Mutating a minibinder against a DUF1320 protein

The target was a DUF1320 domain-containing protein from Planctomycetota.

Target sequence: MAYITNGDIESWIGPAAYVQLTDDDGSGTANTSRVDEARLGAEGEANSYLAARYAVPVDLTSEPEVGSVLRCFVLDLAAYRLHSRKPPVPGDVVRRREEAVTWFARVASGLVQLPSSLALRENSALGIGGESAGPDRSMTRESLNGL

Starting binder: SSEEFVRRRTERLDRLADQLDAALDRGDLERAERISAEILEVYAELAAHTGGGSGIPPSPRAMALVLEYRRIAAQ

In silico complex, binder last:
Amino acid sequence: MAYITNGDIESWIGPAAYVQLTDDDGSGTANTSRVDEARLGAEGEANSYLAARYAVPVDLTSEPEVGSVLRCFVLDLAAYRLHSRKPPVPGDVVRRREEAVTWFARVASGLVQLPSSLALRENSALGIGGESAGPDRSMTRESLNGL
Amino acid sequence: SSEEFVRRRTERLDRLADQLDAALDRGDLERAERISAEILEVYAELAAHTGGGSGIPPSPRAMALVLEYRRIAAQ
């Protein structure tokens, strides 16, 4: 199950950028293979973080606020991948990608907890005494700066 | 203009997100509550202005931090 669509990406970056960042042959139309690569790459990148604690792909249909946040961050990853095809990447796109990666890293570390209704990854669920919440915010921030 | 309205509100959301992040790091839950309420008010202004479909993305970081505050406060 996908987090985002090619139509979502077009709406996110705008129809002009959607064509210009993917139109390698000068056809005047978006190259859907190049959009597919960016979309699938962004979703795979998100899943690489989420898989540290959750069965992927995560299903957030019962939690629309969290689901919307996740979708927006995946779109920011996809936008960064598309803009990277034709540097320089705009500063806003770089910043939004960094924010997305930060959030996914916080989910992976347990600092950000997705709703308890989601299936935990089997090895996370098998930890001795491991059903507890992740570390609190102040502890994790101090500890992670050394990593 | 409509674009300027959204741009100003998005910039405010980015600043509020920085403040909420810092308040959560300090454990200042009273301040975190006030900032979260301000973020939600800005989202409501944006939704009312755009009918919820402007195409300019909101600040997902700001909302992510509000959701984090809500989880902490519910403990």
């Amino acid at each position: 199950m996908a987090y985002i669509t090619n139509g979502d990406i077009e709406s996110w970056i705008g129809p002009a950028a959607y064509v210009q960042l993917t139109d390698d042959d000068g056809s005047g139309t978006a190259n859907t293979s190049r959009v597919d690569e960016a979309r699938l790459g962004a979703e795979g990148e998100a899943n690489s973080y989420l898989a540290a604690r959750y069965a992927v792909p995560v299903d957030l249909t019962s939690e629309p606020e969290v689901g919307s946040v996740l979708r927006c961050f995946v779109l920011d990853l996809a936008a960064y991948r598309l803009h990277s095809r034709k540097p320089p990447v705009p500063g806003d796109v770089v910043r939004r990608r960094e924010e997305a990666v930060t959030w996914f890293a916080r989910v992976a570390s347990g600092l950000v907890q997705l709703p308890s209704s989601l299936a935990l990854r089997e090895n996370s669920a098998l930890g001795i005494g491991g059903e507890s919440a992740g570390p609190d915010r102040s502890m994790t921030r101090e500890s992670l700066n050394g990593l | 203009s409509s674009e300027e309205f959204v741009r100003r509100r998005t910039e405010r959301l980015d600043r509020l997100a920085d403040q909420l992040d810092a308040a959560l790091d300090r454990g200042d839950l009273e301040r975190a509550e006030r900032i979260s309420a301000e973020i939600l008010e800005v989202y409501a202004e944006l939704a009312a202005h755009t009918g919820g479909g402007s195409g300019i993305p909101p600040s997902p970081r700001a909302m992510a931090l509000v959701l984090e505050y809500r989880r902490i406060a519910a403990q």

All structures and binding outcomes here were computed predictions, and none was measured in an experiment.

The first mutant was D21N/D25E/R71L. In the binder's helix 1, D21 formed salt bridges with target R106 and R137, and D25 with target R137 and R141, while R71 in helix 3 lay against target Q113. When these mutations were introduced, the predicted complex was much weaker. L71 kept its partner, but N21 lost contact, E25 only grazed target R141, and the binder shifted. Losing the aspartates' charge pairs probably hurt, and the starting binder remained the best design so far.

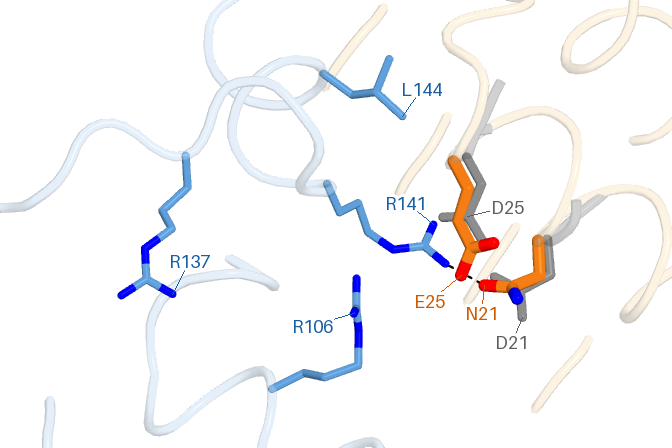
D21N and D25E near target R106, R137 and R141, with old side chains in gray, new ones in orange and target residues in blue. Each close-up shows one of several predicted models, with close polar atoms joined by dashes; the text counts only contacts that most of the models share.

D14W/D25W/L65D replaced the helix 1 aspartate paired with target R95, the arginine-binding D25, and a helix 3 leucine that brushed target R106 and R137. It was flagged as probably far looser than the best design so far. W14 rested against target D92 and R95, W25 found no partner, and D65 skimmed target R106. Helix 1 lost its hold on target R137, suggesting that aromatic bulk could not replace charge pairing here.

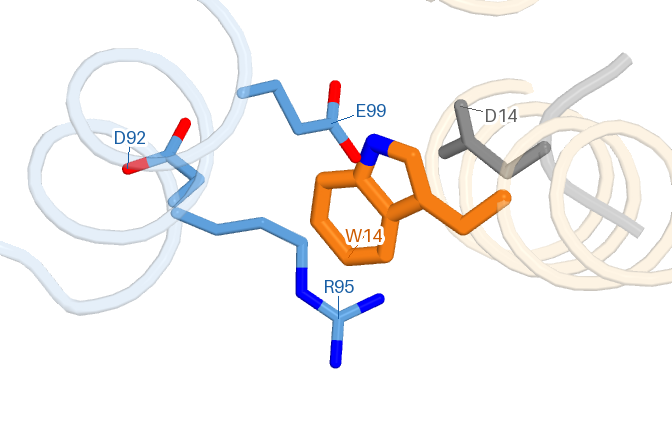
D14W beside target D92, R95 and E99.

D25E/R61Q lengthened D25 and neutralized R61, a helix 3 residue that formed a salt bridge with target E99. This mutant was predicted to bind much less strongly. Q61 still touched target E99 without the charge pair, while E25 made no lasting contact. Glutamate keeps aspartate's charge, so side-chain length may have mattered, although neither mutation was tested alone.

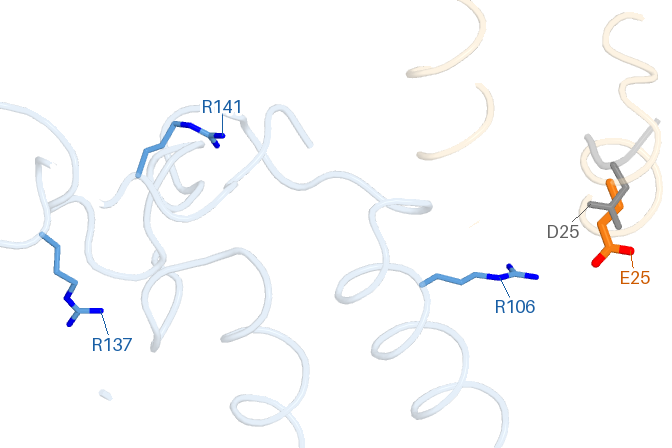
D25E near target R106, R137 and R141.

D14W/L67W/E68I changed D14 along with two helix 3 residues: L67, which lay against target E65 and V66, and E68, which paired with target R137. Predicted binding strength shrank sharply. The mutant could not be placed reliably on the target, so its new contacts were unknown. Removing two acids that bound arginines while enlarging a packed leucine may have been too disruptive.

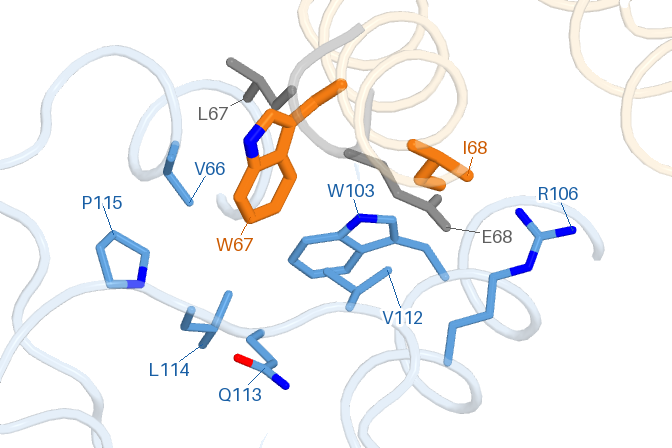
L67W and E68I with target V66, W103, R106 and Q113.

P57F/A64L/L67V altered the binder's loop and helix 3. P57 lightly touched target W12 and R96, A64 sat against target F73, and L67 met target E65 and V66. With these mutations, the modelled complex was far weaker and had no dependable arrangement. Leucine may have crowded a space suited to alanine, and valine is less favorable in a helix than leucine.

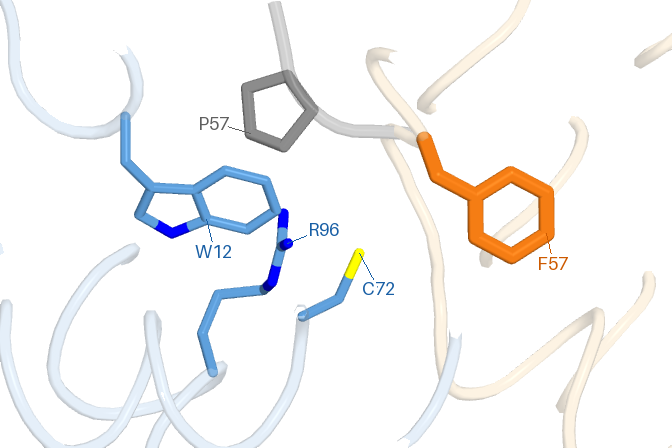
P57F, overlaid on the earlier design's pose, with target W12, C72 and R96.

L24I/P60Y changed a helix 1 leucine that leaned on target R137 and a helix 3 proline nestled against target C72, F73 and R96. The pair was flagged as probably much looser than the best design so far. No trustworthy binding geometry emerged, perhaps because tyrosine was too large for the space that the compact proline ring had filled.

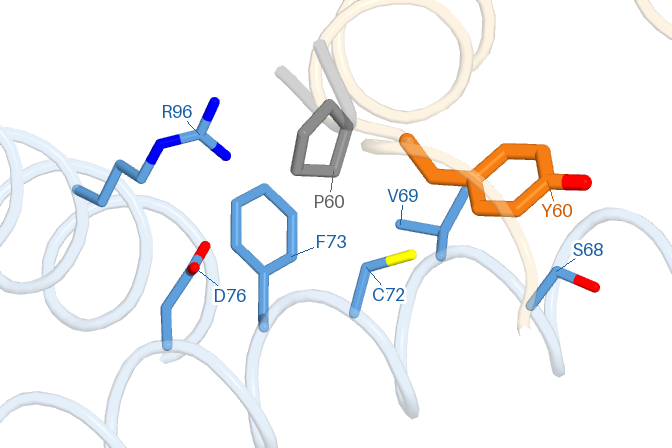
P60Y among target V69, C72, F73 and R96.

D25W/R71S replaced the aspartate between target R137 and R141 and the arginine beside target Q113. The mutant was expected to bind far less strongly. Neither new residue held a contact. Binder E68 gained a salt bridge to target R106, but binder D14 and D21 lost theirs to target R95 and R137, respectively, so the disturbance apparently spread along helix 1.

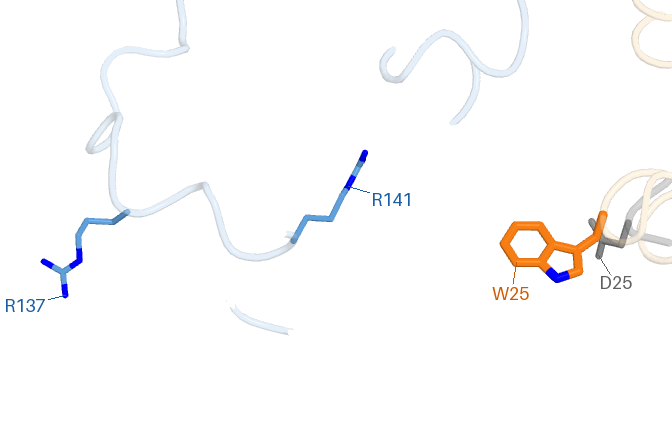
D25W near target R137 and R141.

L65M/E68R exchanged the leucine at the edge of target R106 and R137 and reversed the charge of the glutamate paired with the latter. Computed binding strength fell steeply. The binder shifted, leaving M65 without a partner and R68 only brushing target L111 and V112. A positive side chain was probably a poor match for this arginine-rich surface.

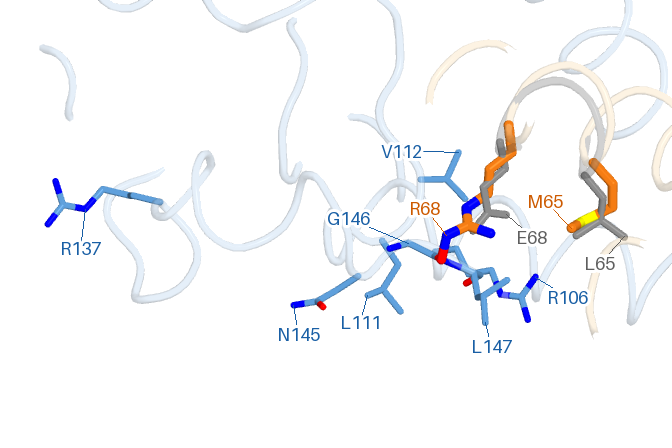
E68R and L65M with target R106, L111, V112 and R137.

P58W/R61E replaced a loop proline, which made a backbone hydrogen bond to target R96, and the arginine paired with target E99. When both were introduced, the predicted complex was much weaker, and the binder's position was uncertain. E61 would have faced another acid, and removing the proline may have loosened the loop.

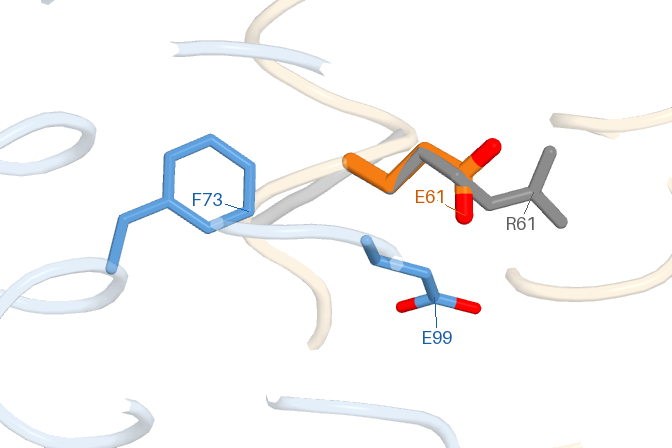
R61E, overlaid on the earlier design's pose, with target F73 and E99.

In L24E/P57E/A64F, the old leucine had touched target R137, the proline had grazed target W12 and R96, and the alanine had met target F73. This mutant was flagged as probably far looser than the best design so far. Its contacts could not be assigned, but a charge near nonpolar surface at position 57 and crowding at position 64 were plausible costs.

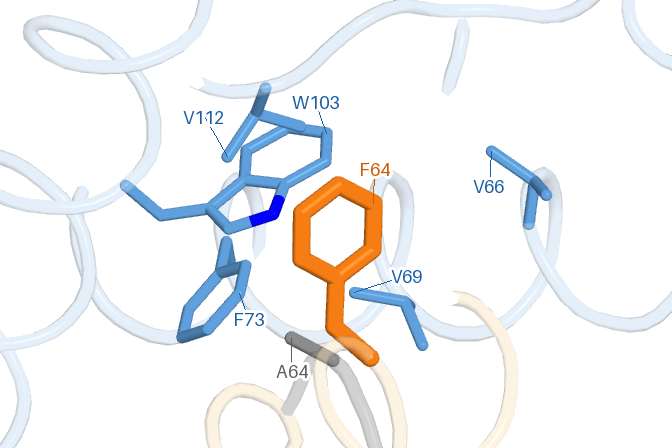
A64F, overlaid on the earlier design's pose, with target V69, F73 and W103.

D21E/L24D/R71I changed the aspartate bridging target R106 and R137, the leucine against target R137, and the arginine against target Q113. It was predicted to bind much less strongly. With no reliable placement, contacts could not explain the result, though aspartate is generally a poor substitute for leucine within a helix.

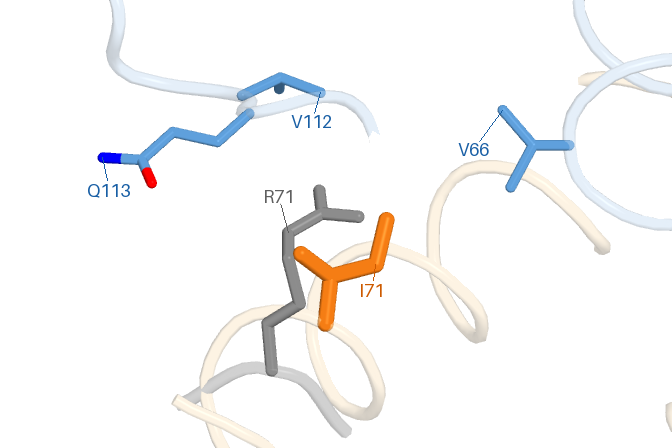
R71I near target V66, V112 and Q113.

D21V/D25Q neutralized both helix 1 aspartates that engaged the cluster of target R106, R137 and R141. Modelled binding strength dropped greatly. The binder moved, with V21 skimming target L144 and L147, and Q25 touching target L144 and hydrogen bonding to target N145. These contacts apparently did not make up for the lost salt bridges.

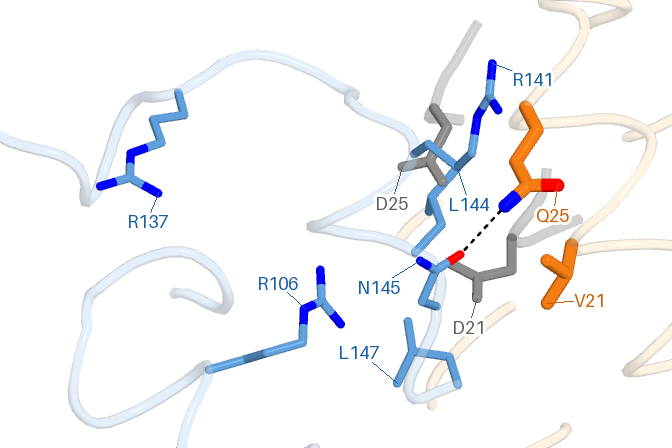
D25Q and D21V with target R137, R141, L144 and N145.

P57Q/L67P/E68Y replaced the loop proline near target W12 and R96, the leucine on target E65 and V66, and the glutamate bound to target R137. Once these were introduced, the predicted complex was far weaker and lacked a credible arrangement. Proline inside a helix breaks backbone hydrogen bonding, which made L67P a likely contributor. The starting binder was still the best design so far.

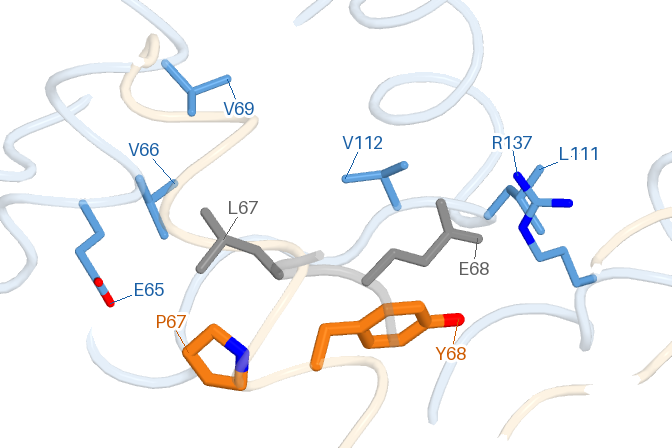
E68Y and L67P, overlaid on the earlier design's pose, with target E65, V66 and R137.

E41R/P57L changed a helix 2 glutamate with no lasting target contact and the loop proline that brushed target W12 and R96. It was flagged as probably tighter than the best design so far. L57 settled against target S68, V69 and C72, while R41 stayed out of the interface. Binder G55 gained a backbone hydrogen bond to target S68, and binder E68 took over from D21 in pairing with target R106, although binder A64 lost contact with target F73. Leucine probably helped by covering a largely nonpolar patch, but an indirect effect of E41R could not be excluded. Both mutations were carried forward.

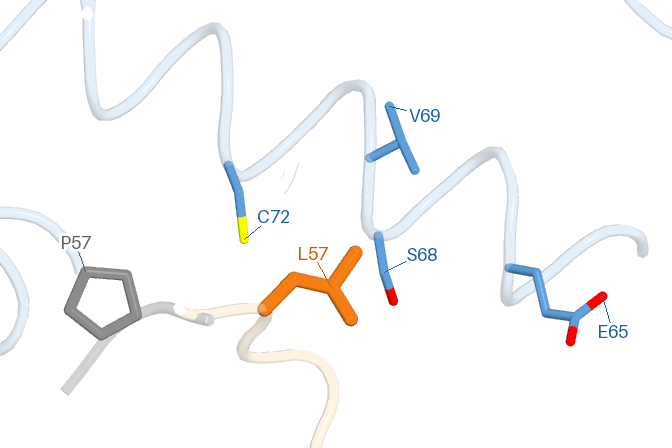
P57L, with the old binder overlaid on the new pose, beside target S68, V69 and C72.

D21E/I56F/R71H was built on that design, in which D21 bound target R137, the loop residue I56 lay against target W12, and binder R71 hydrogen bonded to the backbone of target Q113. The mutant was predicted to bind more strongly. F56 kept the contact with target W12, whereas E21 and H71 had no regular partners, and the backbone of binder G55 now bonded to target R71 instead of S68. Aromatic packing against tryptophan was the likeliest gain, though I56F was not tested alone. The old contacts at binder positions 21 and 71 appeared dispensable in this setting, and all three mutations joined the best design so far.

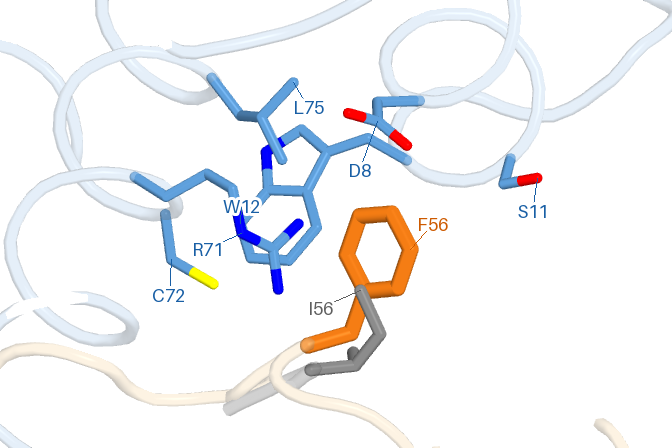
I56F near target S11, W12, R71 and C72.

P60N/R61L replaced the proline resting on target C72 and F73 and the arginine lying along target E99. For this mutant, predicted binding strength shrank sharply, and no reliable complex emerged. Polar asparagine may have suited that nonpolar spot poorly, while leucine removed a positive charge beside an acid. Neither mutation was kept.

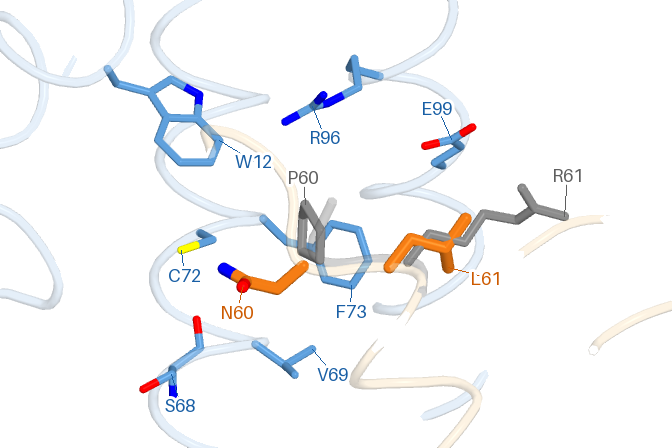
P60N and R61L, overlaid on the earlier design's pose, with target C72, F73 and E99.

G55Y/L67F/R70F put aromatic rings in place of the glycine bonded to target R71, the leucine on target E65 and V66, and the helix 3 arginine paired with target E65. With these changes, the modelled complex was much weaker. F67 additionally reached target V69, but Y55 only grazed target R71 and C72, and F70 lost contact. The binder shifted, and its E21 and D25 gained salt bridges to target R141. Losing the glycine's hydrogen bond and the arginine's charge pair probably outweighed those gains.

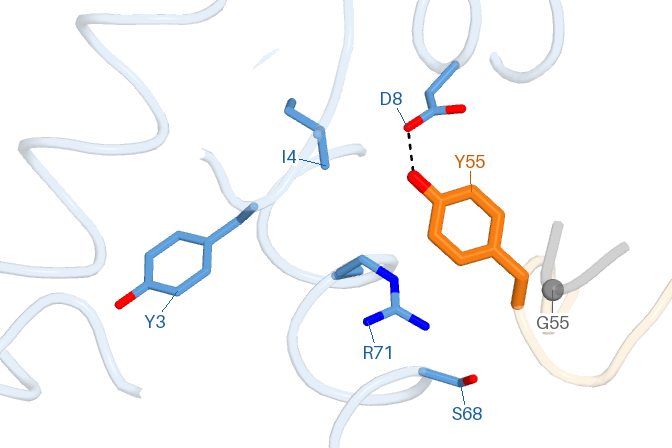
G55Y with target Y3, D8, S68 and R71.

G55W/L57F/P60Y enlarged that same glycine, the leucine on target S68, V69 and C72, and the proline on target C72 and F73. It was flagged as probably far looser than the best design so far. The binder could not be positioned with confidence, perhaps because three large rings overcrowded this closely fitted stretch.

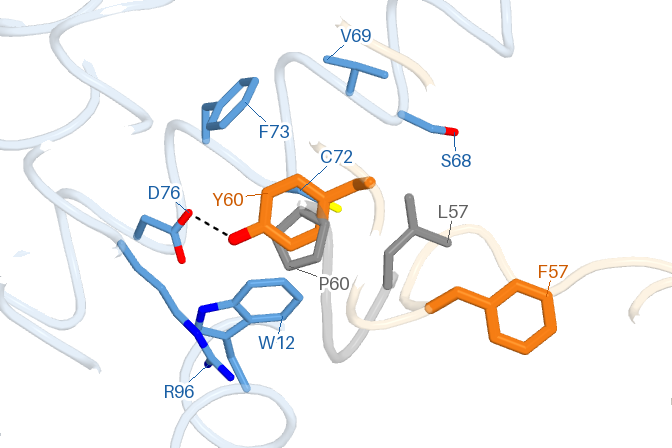
P60Y and L57F among target W12, V69, C72 and F73.

T10E/L57Y changed a helix 1 threonine that skimmed target R96 and the loop leucine on target S68, V69 and C72. This mutant was predicted to bind about as strongly as the best design so far. E10 had no lasting partner, and Y57 lay against target E65, S68 and V69. Binder P60 and M63 gained contacts with target W12 and E65, respectively, while binder P58 lost its hydrogen bond to target R96. Gains and losses seemed to cancel, and the mutations were not kept.

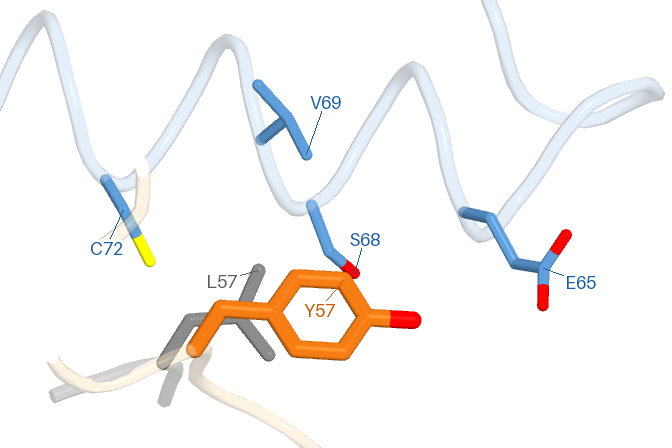
L57Y, with the old binder overlaid on the new pose, beside target E65, S68, V69 and C72.

The best design overall carried D21E/E41R/I56F/P57L/R71H. It had a confidently modelled interface and was predicted to bind far better than the starting binder.

Final binder: SSEEFVRRRTERLDRLADQLEAALDRGDLERAERISAEILRVYAELAAHTGGGSGFLPSPRAMALVLEYRHIAAQ

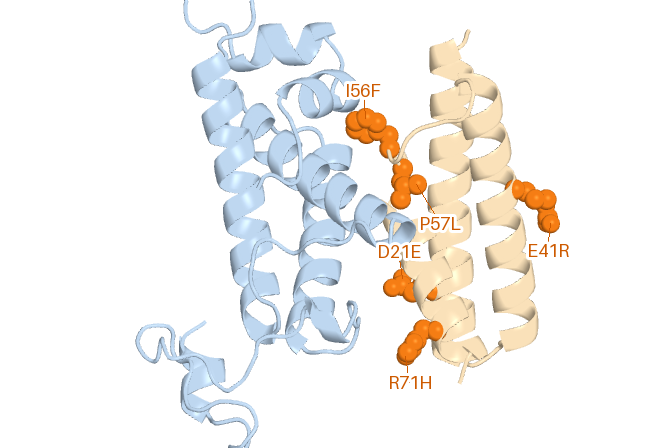
The whole final complex, with the target in pale blue, the binder in pale orange and the side chains that differ from the start as orange spheres.

The predictions favored a binder whose loop and helix 3 covered the target's nonpolar surface around W12, V69, C72 and F73. In the loop, that meant phenylalanine at position 56 against target W12 and leucine at 57 against target S68, V69 and C72, with tyrosine apparently tolerated at 57. Binder G55 and P58 supplied backbone hydrogen bonds. In helix 3, compact P60 and A64 met target F73, while hydrophobic M63 and L67 covered target V69 and V66. Complementary charges surrounded this patch: binder D14, R61, E68 and R70 faced target R95, E99, R106 and E65, respectively.

The predictions disfavored mutants with bulky residues at binder positions 55, 60 or 64, replacements for L67, or loss or reversal of those surrounding charges. Every mutant that altered L24 or D25 in the starting binder also fared much worse, although neither residue held a steady contact in the final complex. Because mutations always came in groups, these preferences were inferences from combinations.